Engineer: Which surface of the DNA repair protein RecO, from Gemella, does this 67-residue minibinder cover? These are the two chains, each numbered from its first residue.
Target sequence: MMFLNNRNFIKGIIIKKIRYKDYHEILHILTEQGNIESFFYENVYKSKKKLKVSSPYEVSINYFPTNGMNKITNLEIENPYSNIVYDVLKNSYISNLLEFVYYIAFNAPVSYKLLKRSLELVEEGTSEKLVCSYFLLYILKNQGFLFKYQKTDYDYVGYSFLKNSFVDKFNIDESVYGINNNLVKLIYYLSIHNIEFLQNLDISDSDLVKLFSFFNILLKEYVGIVAKSYKKILELEELLGSNKKEDFNE
Starting binder: MRSREEIKAAQKILFELRDVIEQLFDGAVDEERREEIREEFDEEVSGLSPSQRRLLSRIFDIFMEYL

Here is the predicted structure of the unmutated complex.
């Protein structure tokens, strides 16, 4: 039986990795229960026997319990997500959602299952912009945010932070962030559908970057979290983005 | 927009700089450490074509700006 080998064992996703002194690491891991646990990974840069790891690797860990931080005794990589890790844009969008997971999971469980499926979809080729936006919507809902929709016969043209509502052209105020009607429909679609439905969507990169930006702004305004990766991603999109190949090729 | 071959080459080089890139994500980096990271980056890319160095340097500069 394998049960004796699984004592003091967890499976999780590396959310954040911090180099500690010259040879060690601290791994912050989202567990299957949706909590962040921290582990000391001794001598990873000194020992040839130890596997080097990165966010967002899925790993299995055996550990030695301590009164302080538990110490990793054995680590296996279940999924390295190499298509994510070594792609600048994919890595950066995943880092954005991991920043929010890291902050949020101290106060409430974050769905391990949804994070794992998000990583799998991006690894398999689903747009990182779409998947990240879907996950950020999940974070917003997890934090109690609900979209309000002004009753109207006209197309929505934006979101009013003063009214906390999507509004039409007759109800624009100084706080309105411009969101066209098609994006408002997309937000509604994402809010009522399972993550598996993302594979059926064909959305322009420019619309997805707008959606990503809107959700980062909402998280700042509603939850008070500013991700360091947000502005970095916008600059990387200018450098590496696939939007309108004929405009500027620098 | 860069060609796909240049982007793939840049991504391979970022793999070889993995520890440096991960340190850029880990939090505050003081000025002495920033200079060390810059020197390590410059050494790693010194043997690459001019176009690869330019692309990687622009990506690296963006990462360093948003530490």
């Amino acid at each position: 039986m394998m049960f004796l080998n699984n004592r003091n064992f967890i499976k999780g996703i590396i959310i954040k990795k911090i180099r500690y002194k010259d040879y060690h690491e601290i791994l912050h891991i989202l567990t299957e229960q949706g909590n962040i646990e921290s582990f000391f990974y001794e001598n990873v840069y000194k020992s040839k026997k130890k596997l080097k790891v990165s966010s967002p690797y899925e790993v299995s860990i055996n550990y030695f319990p301590t009164n302080g931080m538990n110490k990793i005794t054995n680590l296996e990589i279940e999924n390295p997500y190499s298509n994510i890790v070594y792609d600048v844009l994919k890595n950066s969008y995943i880092s954005n959602l991991l920043e929010f997971v890291y902050y949020i999971a101290f106060n409430a469980p974050v769905s391990y299952k949804l994070l794992k499926r998000s990583l799998e979809l991006v690894e398999e080729g689903t747009s990182e912009k779409l998947v990240c936006s879907y996950f950020l919507l999940y974070i917003l809902k997890n934090q109690g945010f609900l979209f309000k929709y002004q009753k109207t016969d006209y197309d929505y043209v934006g979101y009013s932070f003063l009214k906390n509502s999507f509004v039409d052209k007759f109800n624009i105020d100084e706080s309105v962030y411009g969101i066209n009607n098609n994006l408002v429909k997309l937000i509604y679609y994402l809010s009522i559908h399972n993550i598996e439905f993302l594979q059926n969507l064909d959305i322009s990169d420019s619309d997805l970057v707008k959606l990503f930006s809107f959700f980062n702004i909402l998280l700042k305004e509603y939850v008070g979290i500013v991700a360091k990766s947000y502005k970095k991603i916008l600059e990387l999109e200018e450098l590496l983005g696939s939007n309108k190949k004929e405009d500027f090729n620098e | 927009m860069r060609s796909r071959e240049e982007i793939k080459a840049a991504q391979k080089i970022l793999f070889e700089l993995r520890d440096v890139i991960e340190q850029l994500f880990d939090g505050a980096v003081d000025e002495e450490r920033r200079e060390e990271i810059r020197e390590e980056f410059d050494e790693e890319v010194s043997g690459l074509s001019p176009s690869q160095r330019r692309l990687l340097s622009r990506i690296f500069d963006i990462f360093m700006e948003y530490l």

Analyst: It covers a mostly helical surface. One stretch of target helix runs from V85 to S95 and another from K228 to E246, with a short strand, K17 to R19, at one edge. The middle is largely nonpolar, with V88, L236, L239 and L240, while lysines, E235 and the aromatic Y86 surround it. On the binder, F15 and R18 rest against the target's Y86, Q11 hydrogen-bonds to the backbone of V88, and helix 4 lays L55, R58, I59, I62, F63 and Y66 across the second stretch. Every structure and every binding effect discussed here is computed, not measured, so whether any of these designs really binds is unknown.

Engineer: Take a variant with two substitutions, D26->N in the loop after helix 2 and E65->A near the end of helix 4. How does it fare?

Analyst: Predicted binding is unchanged, so the starting design stays the working design. D26 only grazes the target's K17 and R19, whereas N26 sits against I18. E65 lies near the target's E235, two negative charges close together, and A65 has no lasting contact. Removing that repulsion might be expected to help, but no gain appears. The binder also shifts in its modelled position, which blurs any residue-by-residue comparison.

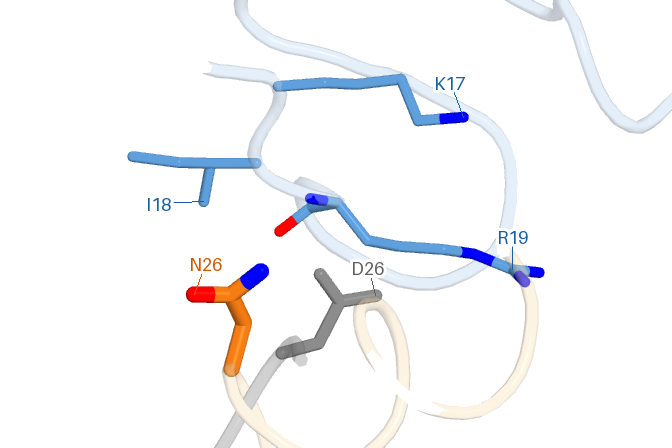
D26->N near target residues K17, I18 and R19, with the old side chain in gray, the new one in orange and the target's residues in blue; the old binder is laid onto the new pose. The close-ups each come from a single predicted structure, whose polar contacts are dashed; only those that persist from model to model count as bonds in the text.

Engineer: Now R4->M in helix 1 together with F63->K in helix 4, both on the starting design.

Analyst: Predicted binding is far weaker, and neither substitution is kept. R4 has no lasting contact with the target to lose. F63 does: it lies against V88, K232 and L236. The model can't place this variant reliably, so its new contacts aren't worth reading. A likely problem is that K63 puts a positive charge beside the target's K232 and in place of a nonpolar ring, but the two substitutions are not separated.

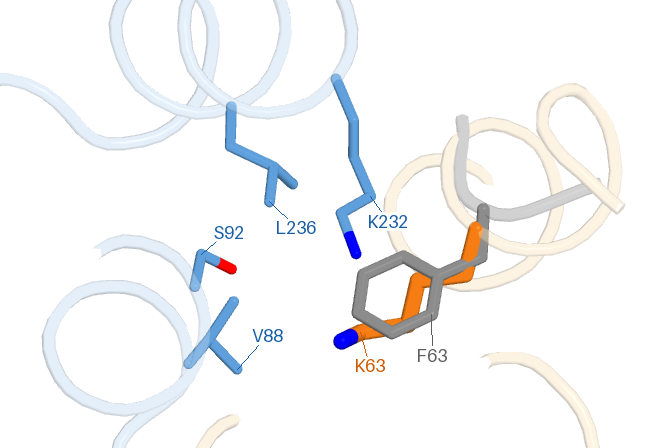
F63->K with target residues V88, S92, K232 and L236.

Engineer: What about R2->Y alone, in the loop ahead of helix 1?

Analyst: Predicted binding is improved, and Y2 joins the working design. R2 makes only a passing contact with the target's E250. Y2 settles against L239 instead, and an aromatic ring probably suits that nonpolar neighbor better than a charged chain does. Elsewhere, the binder's D26 gains a hydrogen bond to the target's S55.

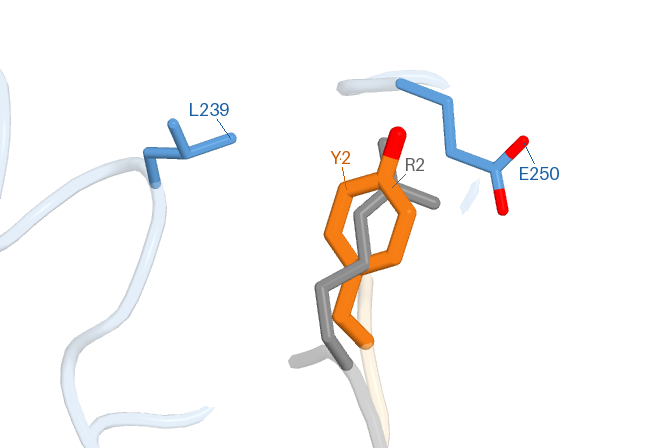
R2->Y with target residues L239 and E250.

Engineer: With Y2 in place, the next variant combines Q11->M in helix 1 and F63->L in helix 4.

Analyst: This pair also gives stronger predicted binding, and both substitutions carry forward. Q11 rests against the target's D87 and V88 and hydrogen-bonds to the backbone of V88. M11 gives up that bond and lies against V88, L89 and L240, where a nonpolar side chain plausibly fits well. L63 keeps the same three neighbors as F63: V88, K232 and L236. Some contacts at the strand edge disappear, including D26 with K17 and S55. Because the two substitutions arrive together, neither can claim the gain.

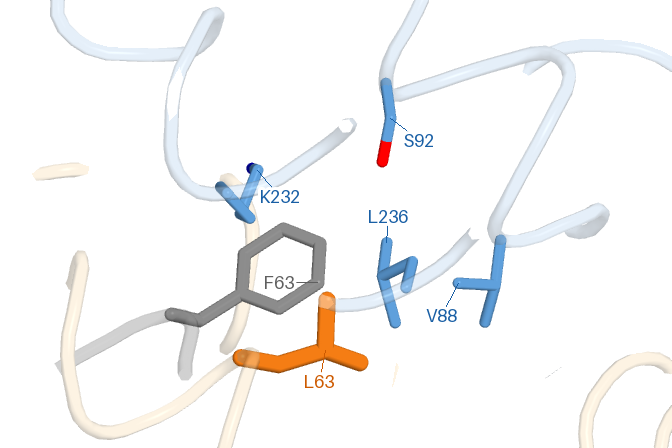
F63->L with target residues V88, S92, K232 and L236.

Engineer: F25->Y adds just one hydroxyl, at the end of helix 2. Does it matter?

Analyst: It matters a great deal: predicted binding is far weaker, and F25 stays. F25 lies against the target's V88 and N91, while Y25 touches V85 and N91. D26 regains its contacts with K17 and S55, but M11 loses L89, L14 loses V88 and F15 loses N83. The polar hydroxyl may sit poorly in nonpolar surroundings, though the contacts don't fully account for so large a drop.

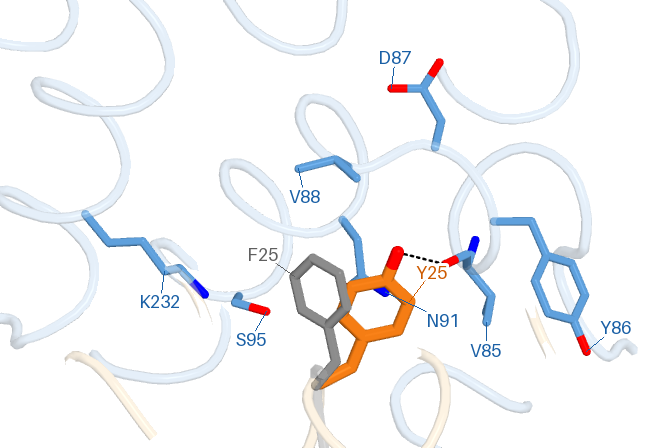
F25->Y with target residues V85, Y86, D87, V88, N91, S95 and K232.

Engineer: Then F15->L, in the middle of helix 1.

Analyst: Predicted binding is reduced, so the working design keeps F15. That phenylalanine touches the target's N83, Y86 and D87, and L15 holds on to D87 only. Leucine is smaller and has no aromatic ring, which probably explains the lost contact with Y86. The neighboring binder residues M11 and L14 also lose their hold on V88.

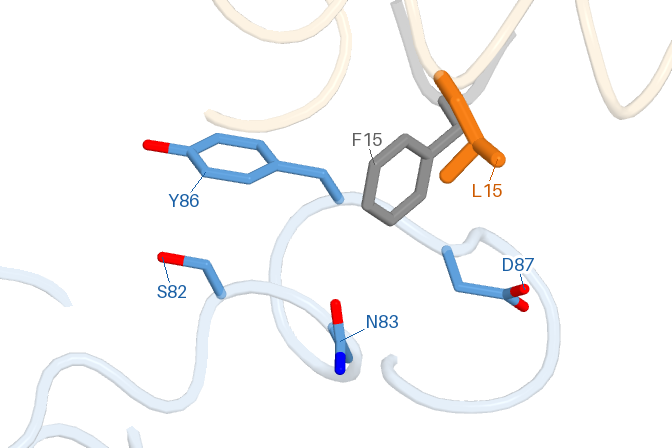
F15->L with target residues S82, N83, Y86 and D87.

Engineer: Next, two substitutions at once: M1->S at the very start of the chain and L55->I in helix 4.

Analyst: The variant has weaker predicted binding and is set aside. M1 has only a slight contact with the target's K244, and S1 has none that lasts. L55 rests against L239, and I55 keeps just a trace of that contact. Isoleucine is equally nonpolar but branches closer to the backbone, so it may fit L239 less well. M11 also comes away from V88. This pair alone can't say which substitution does the damage.

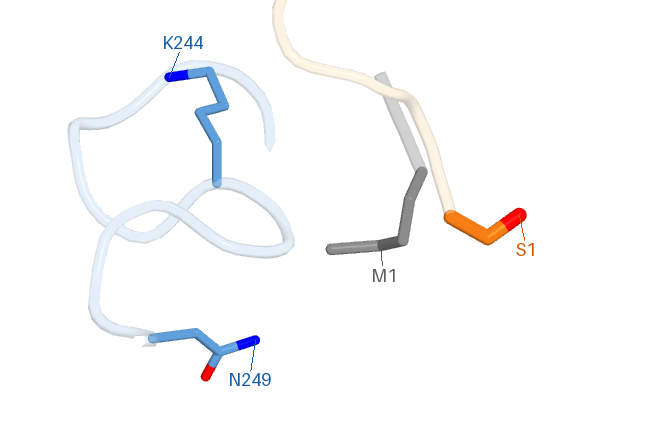
M1->S with target residues K244 and N249.

Engineer: Position 15 comes up again, this time as F15->R, paired with D26->T in the loop.

Analyst: Predicted binding is improved, and R15 and T26 both enter the working design. R15 drops N83 and D87 but still lies against the target's Y86, the contact that L15 loses. At position 26, a salt bridge with K17 gives way to a hydrogen bond with K17 and contact along K17, I18 and R19. Next door, the backbone of G27 now hydrogen-bonds with the backbones of K17 and R19. A small, uncharged threonine may simply lie better along this strand. There are costs, since F25 leaves V88 and L63 leaves L236, and the credit can't be divided between the two substitutions.

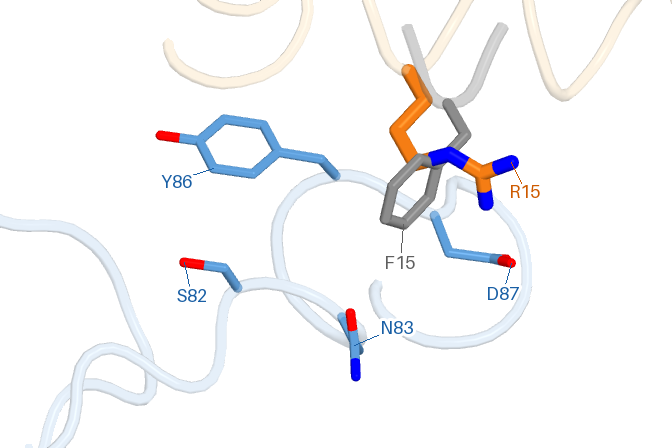
F15->R with target residues S82, N83, Y86 and D87.

Engineer: If the backbone of G27 matters, what do G27->S and R58->K do together?

Analyst: Very little: predicted binding is unchanged, and the working design keeps G27 and R58. S27 preserves both backbone hydrogen bonds to the target's strand and adds contact with I18. K58 lies against L239 just as R58 does, and it carries the same positive charge. Both swaps are modest in chemistry, which fits the flat result.

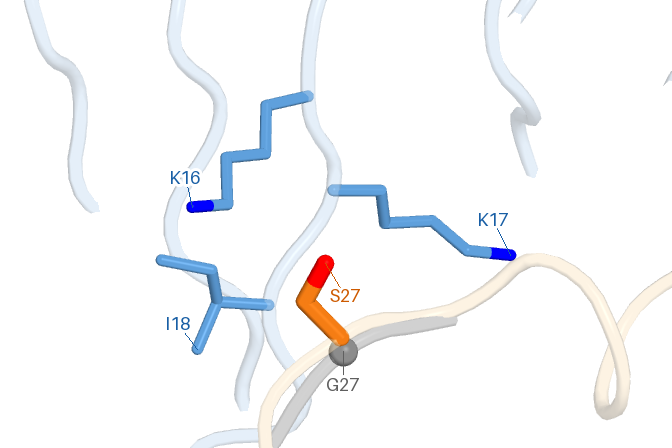
G27->S with target residues K16, K17 and I18.

Engineer: M1->G isolates the first residue. What happens there?

Analyst: Predicted binding is weaker, and M1 remains. Neither M1 nor G1 has a lasting contact with the target in these models, so the local picture doesn't explain the drop. What changes is far away, at the strand: T26 loses its hydrogen bond to K17 and its contact with R19, and G27 loses its backbone bond with R19. Why a change at the chain's start should go with that is unclear.

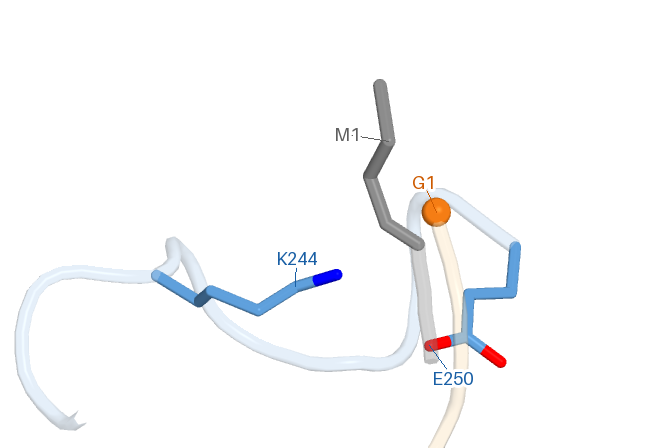
M1->G with target residues K244 and E250.

Engineer: I37->L is in helix 3, away from the target. Is it a neutral swap?

Analyst: No, predicted binding is far weaker, and I37 is retained. Neither side chain touches the target. M11 gains L240 and F25 regains V88, while T26 loses its hydrogen bond to K17 and its contact with R19, and G27 loses its backbone bond with K17. The contacts don't explain a fall of this size. Residues outside an interface can still affect the binder's own shape, but nothing here shows that this is the cause.

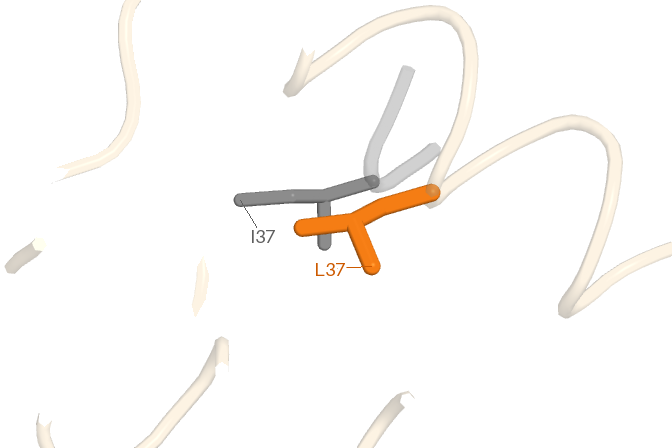
I37->L, with no target residue close enough to be drawn.

Engineer: Now G27->M in the loop, along with L63->F, which restores the original residue in helix 4.

Analyst: Predicted binding is far weaker, so G27 and L63 stay. M27 loses both backbone hydrogen bonds to the target's strand and only skims K17; its bulk may be the obstacle, since the smaller serine keeps those bonds. F63 still meets V88 and K232 and even regains L236. The binder's E22 also lets go of Y86. The two substitutions remain entangled, so this result doesn't prove that F63 is harmful.

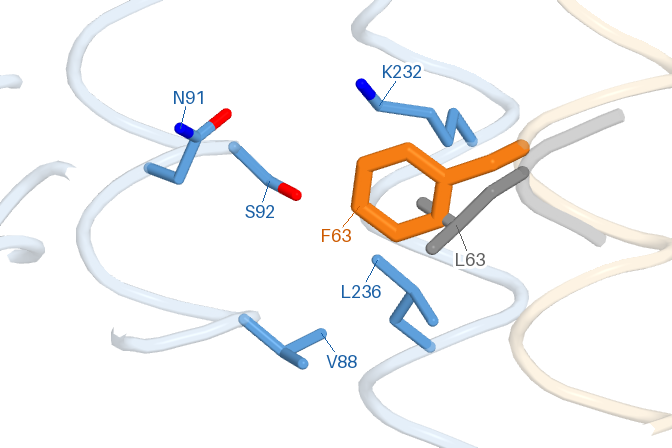
L63->F with target residues V88, N91, S92, K232 and L236.

Engineer: E22->L swaps a charged side chain in helix 2 for a nonpolar one.

Analyst: Predicted binding is unchanged, and the working design keeps E22. The glutamate hydrogen-bonds to the target's Y86 and rests against it. L22 gives up that bond but still lies against Y86, and its backbone gains a hydrogen bond to K17. Y86 has both an aromatic ring and a polar hydroxyl, which may be why it accepts either kind of partner.

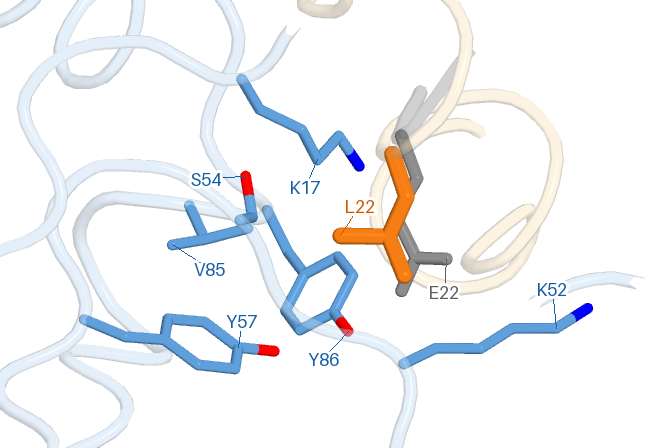
E22->L with target residues K17, K52, S54, Y57, V85 and Y86.

Engineer: M11->L keeps position 11 nonpolar. Is that enough?

Analyst: Apparently not, as predicted binding is reduced and M11 is kept. M11 rests against the target's V88, while L11 loses it and has only a faint contact with L240. Leucine is shorter than methionine, so reach is a plausible reason. R15 picks up a hydrogen bond to N83, but G27 loses its backbone bond with R19.

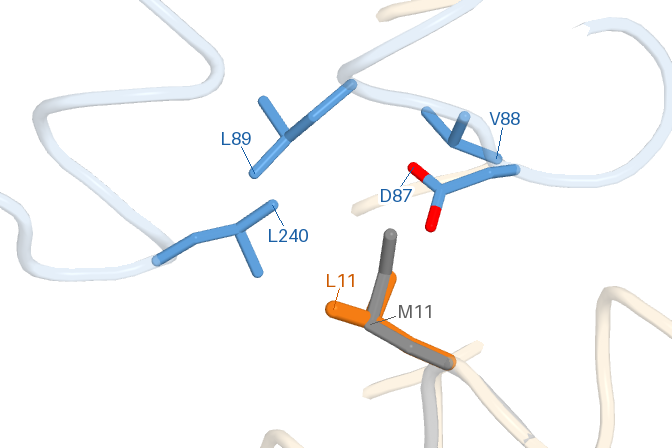
M11->L with target residues D87, V88, L89 and L240.

Engineer: And Y66->N, near the end of helix 4?

Analyst: This one leaves predicted binding far weaker, and Y66 stays. Y66 lies against the target's K231, K232 and E235, hydrogen-bonds to E235, and uses its backbone to bond with K228. N66 keeps only a slight contact with K232. Asparagine is polar too, but it is much smaller and has no ring to cover those long side chains. New contacts to K232 from I62, L63 and E65 don't make up the difference.

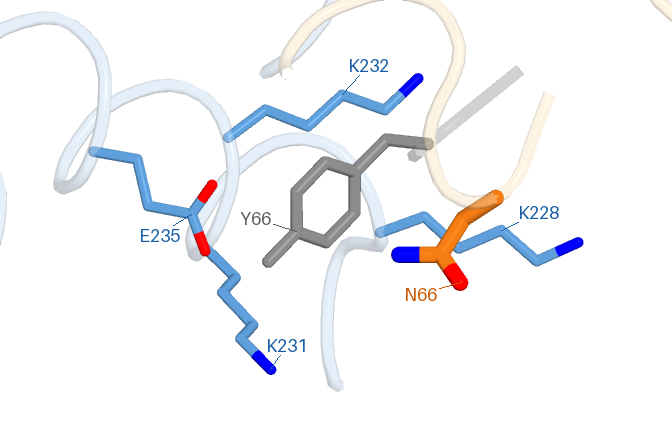
Y66->N with target residues K228, K231, K232 and E235.

Engineer: The next variant has I7->T and R15->Y, both in helix 1.

Analyst: Predicted binding is far weaker, and the working design is unaltered. I7 rests against the target's L240 and R15 against Y86. The model gives no dependable placement for this variant, so new contacts can't be compared. Threonine is smaller and more polar than isoleucine, a likely handicap beside L240, but the share due to Y15 is unknown.

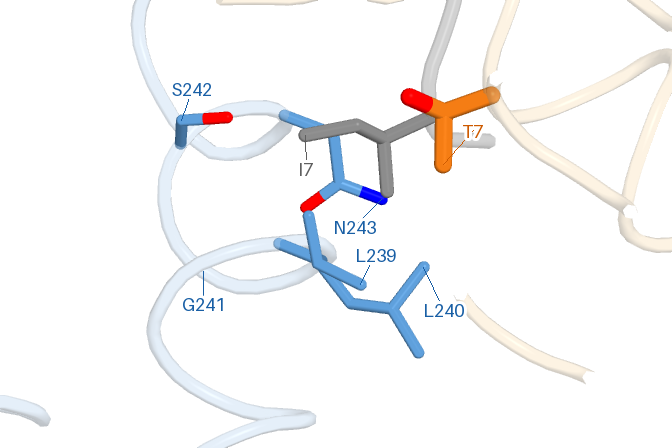
I7->T with target residues L239, L240, G241, S242 and N243.

Engineer: What about two new acids, T26->E facing the lysine-rich strand and L63->D in helix 4?

Analyst: Predicted binding is far weaker, even though both acids find partners. E26 forms a salt bridge with the target's K17 and hydrogen bonds at S54 and S55, and D63 forms a salt bridge with K232. Against that, G27 loses both backbone bonds to the strand, D63 gives up V88, and I62 leaves L239. A charged group is probably a poor replacement for leucine next to V88. The pair doesn't show which acid costs more, and the working design stands.

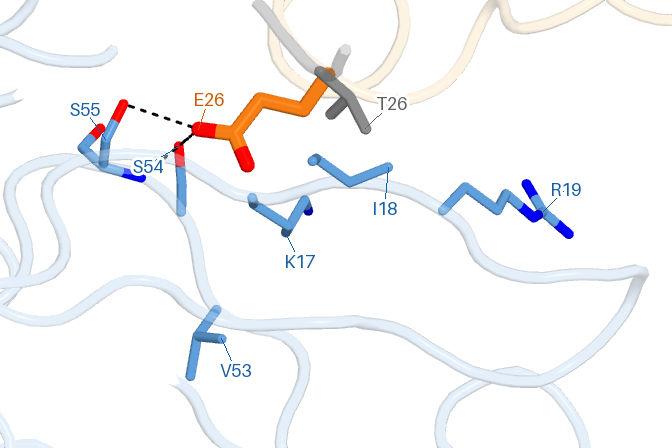
T26->E with target residues K17, I18, R19, V53, S54 and S55.

Engineer: Where does that leave the overall best?

Analyst: It is the working design with R2->Y, Q11->M, F15->R, D26->T and F63->L, and its predicted binding is far stronger than that of the starting design.
Final binder: MYSREEIKAAMKILRELRDVIEQLFTGAVDEERREEIREEFDEEVSGLSPSQRRLLSRIFDILMEYL

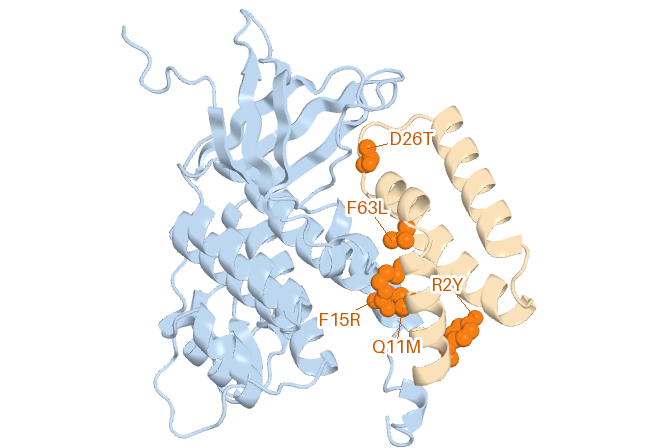
The whole final complex, with the target in pale blue, the binder in pale orange and the side chains that differ from the start as orange spheres.

Engineer: So what does this target want from a binder?

Analyst: The predictions favor nonpolar side chains over the middle of the site. Y2 and L55 cover the target's L239, I7 meets L240, and M11 and L63 reach V88. At 11, methionine does better than leucine. At 63, both lysine and aspartate appear in far weaker variants, each alongside another substitution, so a charge there looks risky but isn't proven harmful.

Aromatic residues matter at two places. Y66 spans K231, K232 and E235, and asparagine can't replace it. F25 doesn't tolerate even an added hydroxyl, for reasons only partly visible. Around the target's Y86, position 15 favors a side chain that keeps that contact, as arginine does and leucine doesn't, while position 22 accepts glutamate or leucine.

Along the strand, the predictions favor a small, uncharged T26 followed by a small residue at 27, glycine or serine, so that the backbone can bond with K17 and R19. Bulk at 27 and a longer acid at 26 both go with losing those bonds, though each is tested only in a pair. An extra salt bridge is not a reliable gain if it costs such contacts.

Finally, M1 and I37 are best left alone. Changes there weaken predicted binding without a contact to explain it, a reminder that the interface doesn't show everything.